# Mutating a nanobody against TPD1 protein homolog 1A-like

The target is TPD1 protein homolog 1A-like from Mesangiospermae, possibly a single domain of it: MAAALKFFYAILILGILGKGCCHCDINSIVISQHQTEHVVNGKPEFEVEVKNNCICTQENVRFSCVGFSSIEEVDPSIFRKEGNTCLLNNGEYFYGFTTIQFKYAWDTHFDLKPIDSVIACS

The starting nanobody, numbered sequentially along its chain: EVQLVESGGGLVQPGGSLRLSCAASGFTVSSYTMAWFRQAPGKEREGVSGIGTSPDSTYYADSVKGRFTISSDNAKNTVYLQMNSLRPEDTAVYYCARVKFFWDGGPPPPGSVYWGKGTLVTVSS

The predicted pose of the binder on its target:
Amino acid sequence: MAAALKFFYAILILGILGKGCCHCDINSIVISQHQTEHVVNGKPEFEVEVKNNCICTQENVRFSCVGFSSIEEVDPSIFRKEGNTCLLNNGEYFYGFTTIQFKYAWDTHFDLKPIDSVIACS
Amino acid sequence: EVQLVESGGGLVQPGGSLRLSCAASGFTVSSYTMAWFRQAPGKEREGVSGIGTSPDSTYYADSVKGRFTISSDNAKNTVYLQMNSLRPEDTAVYYCARVKFFWDGGPPPPGSVYWGKGTLVTVSS
């Protein structure tokens, strides 16, 4: 009984130690948003947080953002609509483990999903 | 044109307090991530504190947590750094910055920051 339990814990610990690989791709771009306390010209305001949850720099990061619009100006060098996709950070380097924030205001939030990037890890 | 003007630096005794101000022009502070950096003589410029586009989004370097408080006043387009319980090692030129990224407080990436001119804080008896 006790020997089998200790053996099980040792196997668990060795299994955890054997898994230490980071995978960097578009799924490492994590986006979240929440409604702020503010209203801009009668529309709710949302704060967006975008994190590169990877050691590698990514560039040309794009989001699906169909219908994206904002009555509150969003700096186009941070986030801008280009057709049916939106470009983050003017397509420039989004460094590993960093976060970009911006705000927009509209009737409702948008479903902003990361769809494309280029890994710039050397 | 983006300008950042720091004020409130000076000479203070250990254990004292100062409040730094960063008056911004050419943009709205609440629409950007703002930060305070400092640079002691012979050292690299390091991140001290940051405030995101929401007042609840704040960052503090471990060396200043519990002593320093960042805040903003949107009506005045101004960011503040309240510095309490000051120590001699807090002596530095303090810079206000508009930044694109939060990170571990190291030097920001090139071209990602608008810098103020700095204000000197000296903590000495």

All structures and binding effects here are computed predictions, not measurements.

## Y32T, G52Q, T53G and S57G

According to the prediction, Y32T in CDR1 with G52Q, T53G and S57G in CDR2 makes the binder far worse at holding the target. In the starting design, our first parent, Y32 touches target D75 and I78, T53 hydrogen-bonds to target E47, Q101 and K103, and G52 and S57 meet target Q101. The candidate has no reliable pose, possibly because several contacting side chains shrink at once.

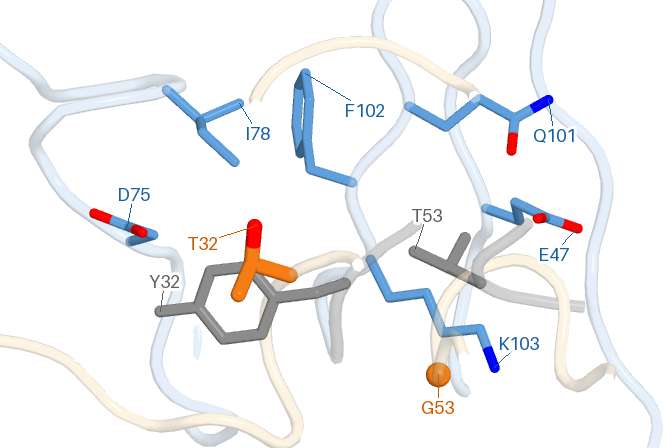
T53G and Y32T near target E47, D75, I78, Q101 and K103, with old side chains gray, new ones orange and target residues blue. The close-ups each come from a single predicted structure, whose polar contacts are dashed; the discussion ignores those that don't recur across predictions.

## R98A

The predicted effect of R98A, in CDR3, is severely detrimental. The parent's arginine only grazes target D75, yet the alanine version cannot be placed with confidence. The contacts don't explain this, though arginine may support the loop or supply useful positive charge.

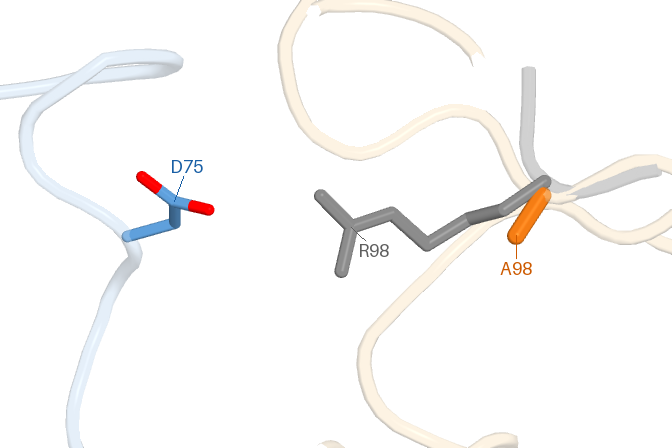
R98A beside target D75.

## Y32W, S54N, R98I and F101Q

Together, Y32W, S54N, R98I and F101Q likely disfavor complex formation strongly. They span all three CDRs, altering Y32's bond to target D75, F101's fit against target F94, Y95, T98 and I100, and marginal contacts at binder positions 54 and 98. No convincing complex emerges, and no single mutation can be blamed.

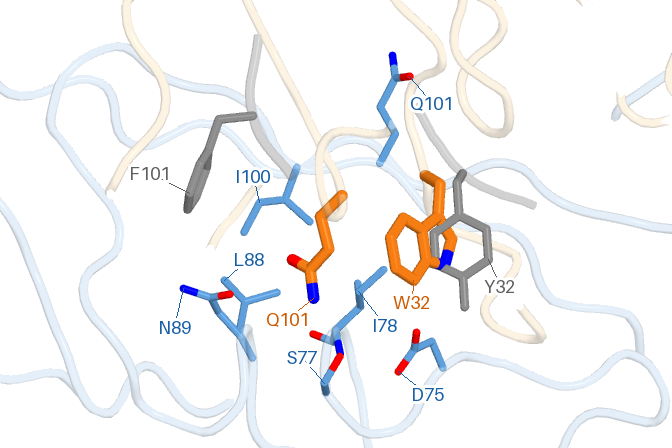
F101Q and Y32W with target D75, I78, N89 and I100.

## S30Y

Swap in S30Y and the nanobody ends up a stronger predicted binder. This CDR1 serine offers only a backbone hydrogen bond to target K103. Tyrosine keeps it, rests against target H38, E45 and K103, and hydrogen-bonds to E45, so its longer reach plausibly explains the gain. This candidate becomes the parent.

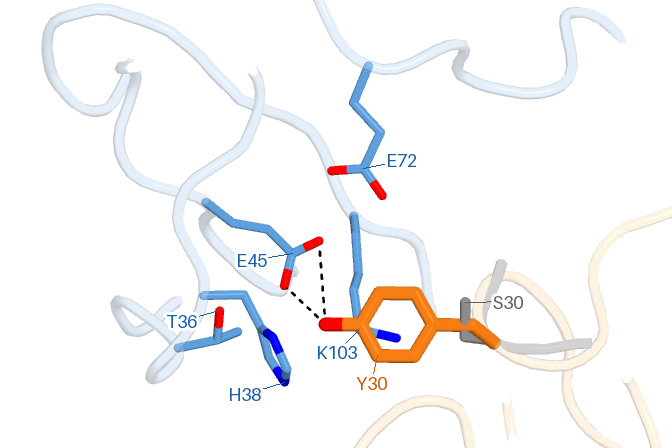
S30Y among target H38, E45 and K103.

## S31F, Y32L, S54Y and F101N

With S31F, Y32L, S54Y and F101N, predicted binding drops sharply. Bulky rings replace serines beside target E72 and E47, leucine lacks the hydroxyl Y32 offers target D75, and asparagine has less surface than F101. Any of these changes across the CDRs could be why the pose becomes uncertain.

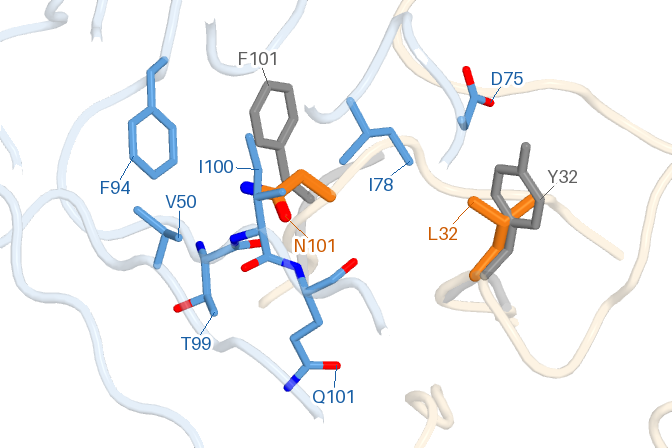
F101N and Y32L with target D75, I78, F94 and I100.

## Y30S, K100Y, F102L and P109L

By the prediction, Y30S with CDR3's K100Y, F102L and P109L leaves a much poorer hold on the target. The parent's Y30 bonds to target E45, K100 forms a salt bridge with target E92, and F102 and P109 lean on target T99 and Y95, respectively. No dependable pose remains, and the lost charge is one suspect among several.

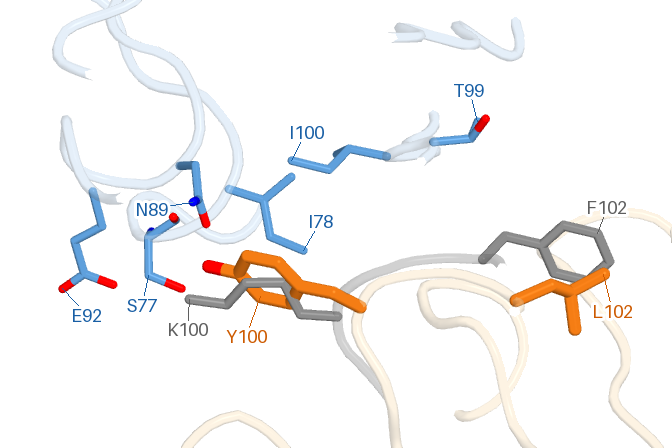
K100Y and F102L near target N89, E92 and T99.

## T53P

The computed effect of T53P is strongly detrimental. This CDR2 threonine hydrogen-bonds to target E47 and, through its backbone, to target Q101 and K103. Proline has neither a hydroxyl nor a backbone NH, and the candidate finds no settled pose, suggesting that this particular parent depends on those bonds.

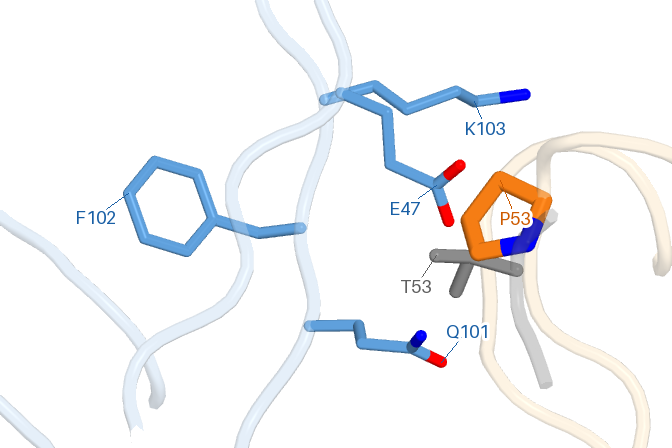
T53P with target E47, Q101 and K103.

## Y32T

Y32T alone likely disfavors complex formation heavily. The CDR1 tyrosine lies against target D75 and I78 and hydrogen-bonds to D75, while the threonine version yields no trustworthy complex. Threonine retains a hydroxyl but is probably too short to stand in for the ring.

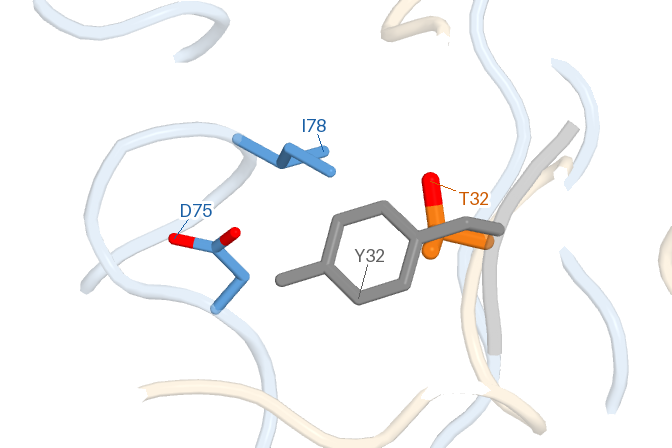
Y32T beside target D75 and I78.

## S31V

Put S31V into CDR1 and the nanobody is expected to bind more weakly. Valine presses against target E72, which serine only brushes. Binder Y32 trades its hydrogen bond to target D75 for one to E73, while binder R98 gains a salt bridge with D75. That rearrangement, or a greasy group beside an acid, may outweigh the added contact.

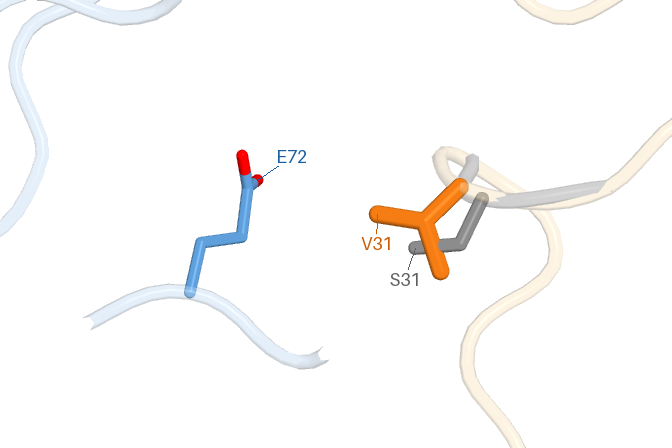
S31V beside target E72.

## F101Q

With F101Q alone, predicted binding goes up. Glutamine keeps this CDR3 position's contacts with target F94, Y95, T98 and I100, adding hydrogen bonds to T98 and the backbone of Y93 and Y95. Its amide apparently satisfies polar groups that phenylalanine cannot. Neighboring binder residues K100 and F102 also gain contacts, and the mutation is carried forward.

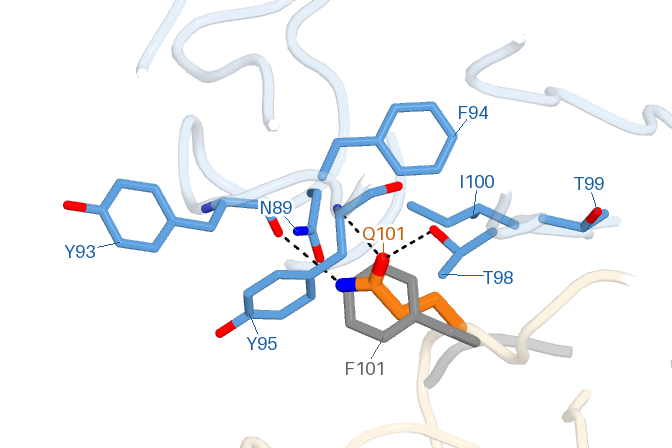
F101Q among target Y93, F94, Y95, T98 and I100.

## S54D

According to the prediction, S54D makes the binder better at holding the target. Aspartate keeps the CDR2 backbone bond to target E47, adds one to target Q101 and settles against E47. Since two acids should repel, the benefit more plausibly comes from fit than from charge. This is the new parent.

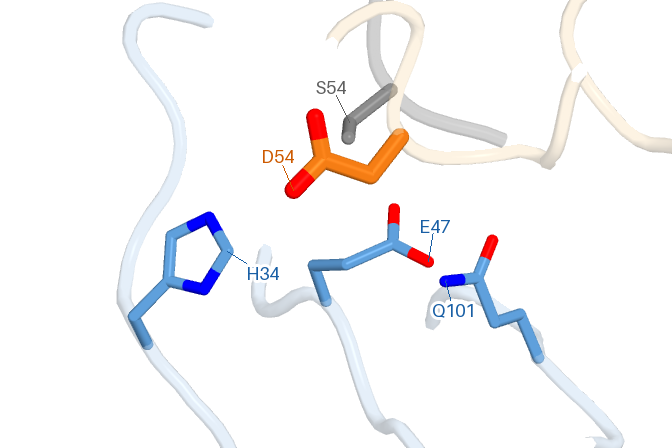
S54D with target H34, E47 and Q101.

## Y30S, D54S, V99S and F102Y

The modelled effect of Y30S, D54S, V99S and F102Y together is favorable. The two reversions give up most contact at binder positions 30 and 54, and position 99 makes no lasting contact before or after. In CDR3, Y102 keeps the backbone pairing with target T99 and adds contact and a hydrogen bond with target Q101.

Binder Y32, T53 and D104 gain bonds to target S77, Q101 and T99, respectively, while S57 loses its bond to target Q101. The new tyrosine hydroxyl may help, but its share isn't isolated. All four mutations enter the parent.

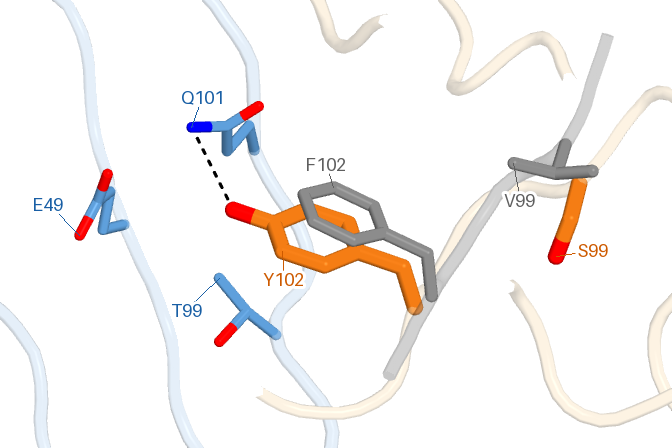
F102Y and V99S with target E49, T99 and Q101.

## K100W, Q101L, Y102S and S112L

The CDR3 set K100W, Q101L, Y102S and S112L likely disfavors complex formation strongly. It removes the charge facing target E92, the amide bonding to target Y93, Y95 and T98, and the ring against target T99, and enlarges a residue touching Y95. The pose becomes unreliable, perhaps because so many polar partners go together.

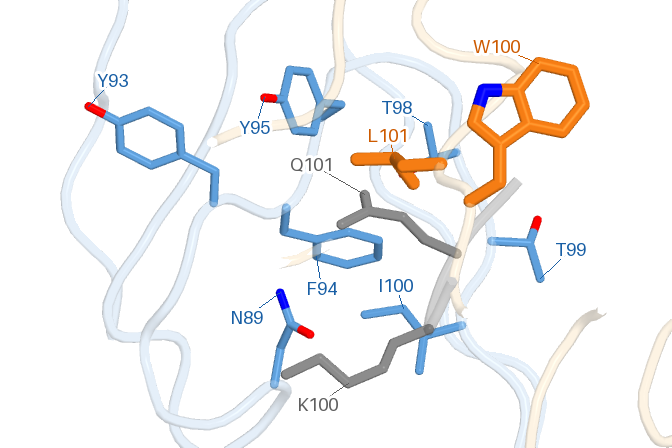
K100W and Q101L near target N89, Y93, Y95 and T98.

## T53P in the current parent

Swap T53P into this parent and predicted binding ends up about the same. Proline loses the CDR2 hydrogen bonds to target E47, Q101 and K103 but still rests on Q101. The extra bonds now made by CDR3 may let the binder tolerate a previously costly mutation. The parent keeps threonine.

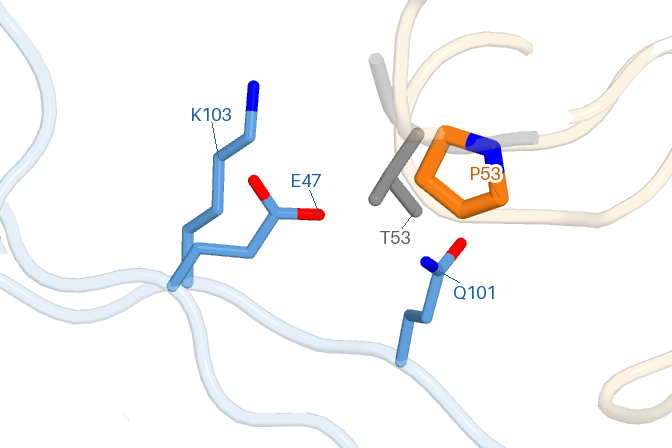
T53P beside target E47, Q101 and K103.

## S57K

With S57K in CDR2, computed binding stays roughly put. Serine hardly reaches target Q101, whereas lysine forms a salt bridge with target E49. The cost of stripping water from both charges may cancel their attraction, and the mutation is not kept.

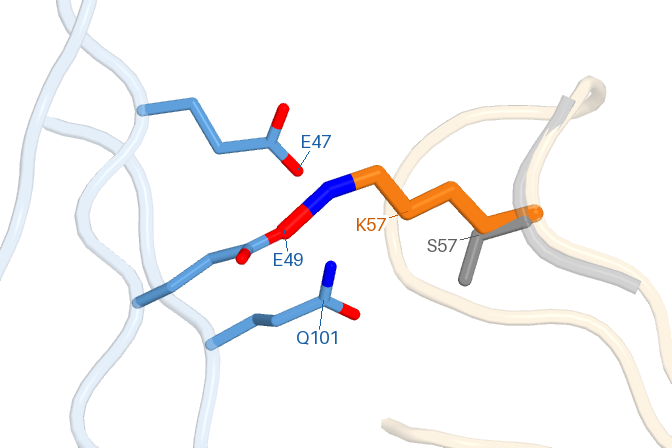
S57K with target E47, E49 and Q101.

## T53P, Q101S, Y102W and W103F

The prediction has T53P, Q101S, Y102W and W103F making the binder far worse at holding the target, with no credible pose. T53P alone is tolerated in this parent, which points to the CDR3 mutations or the combination. Serine shortens the reach toward target Y93 and Y95, tryptophan drops the hydroxyl near target Q101, and phenylalanine lacks the ring NH available to target G96's backbone.

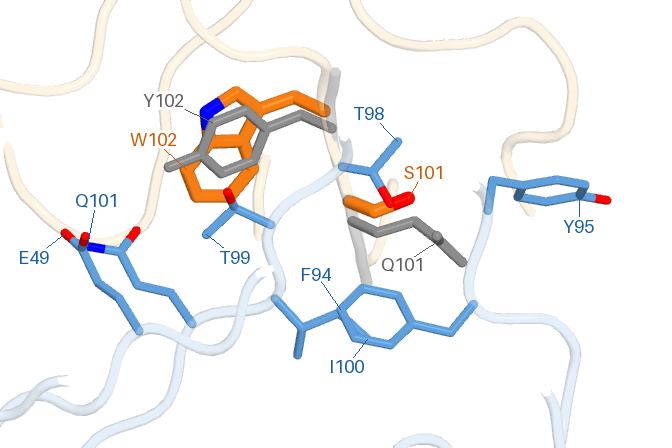
Q101S and Y102W with target F94, Y95, T98, T99 and Q101.

## P107K

The predicted effect of P107K is severely detrimental. Neither residue makes lasting target contact, yet binder Y32 and D104 lose hydrogen bonds to target S77 and T99, and binder S112 leaves target Y95. Proline's rigidity may hold CDR3 in a shape that supports those contacts.

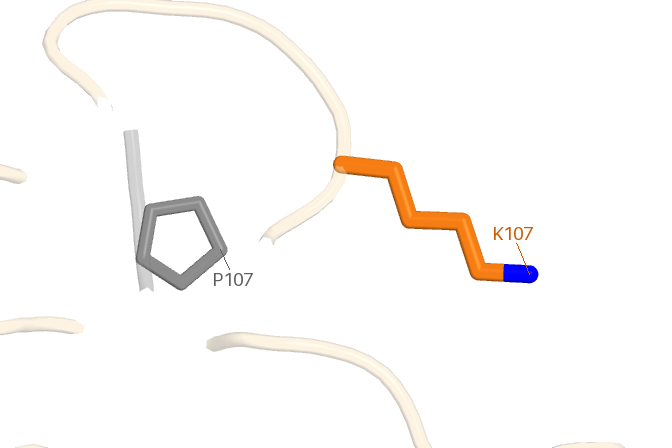
P107K, with no target residue close enough to be drawn.

## Y102V

Y102V likely disfavors complex formation by a wide margin. The CDR3 tyrosine lies along target T99 and Q101 and hydrogen-bonds to both, while valine gives no reliable pose. Valine could in principle keep the backbone pairing with T99, so the aromatic side chain itself seems to matter.

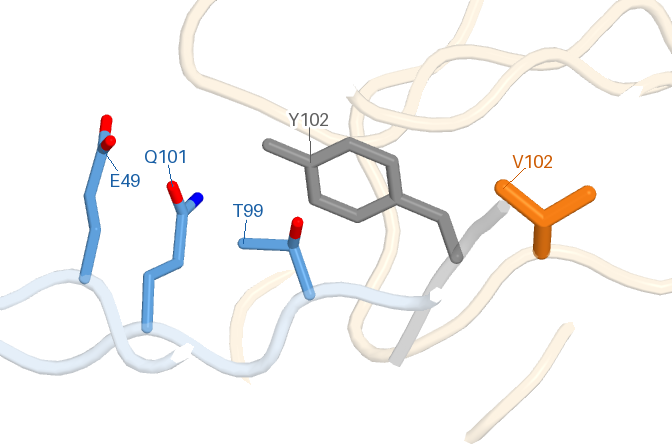
Y102V with target E49, T99 and Q101.

## The resulting design

The best design comes from the Y30S, D54S, V99S and F102Y step. It differs from the start by V99S, F101Q and F102Y, and is predicted to bind far better, with a confidently modelled interface.

Its sequence: EVQLVESGGGLVQPGGSLRLSCAASGFTVSSYTMAWFRQAPGKEREGVSGIGTSPDSTYYADSVKGRFTISSDNAKNTVYLQMNSLRPEDTAVYYCARSKQYWDGGPPPPGSVYWGKGTLVTVSS

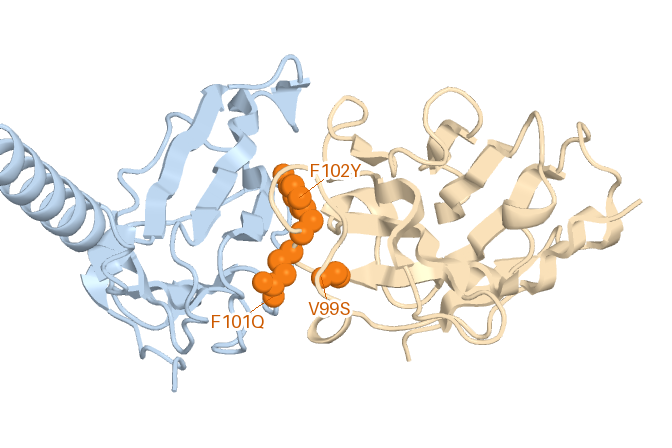
The whole complex, target pale blue and binder pale orange, with the V99S, F101Q and F102Y side chains as orange spheres.

## What this target wants from a binder

The predictions favor a CDR3 that combines close fit with hydrogen bonding. Binder position 101 does best with glutamine, which reaches the backbone of target Y93 and Y95. Position 102 suits an aromatic ring along target T99, with tyrosine also bonding to target Q101. Around them, binder K100 and D104 pair with the opposite charges of target E92 and K51, W103 bonds to target G96, and P109 and S112 touch target Y95, though none of these is tested alone.

Outside CDR3, the models favor tyrosine at binder position 32, against target D75 and I78. T53 supplies hydrogen bonds that become dispensable in the improved design. Y30 and D54 each help when introduced, but the best design does without them.

The predictions argue against shrinking binder Y32 or Y102, placing valine at 31, or making R98A or P107K. A residue that hardly meets the target can still be important, and a new salt bridge, as with S57K, need not improve predicted binding.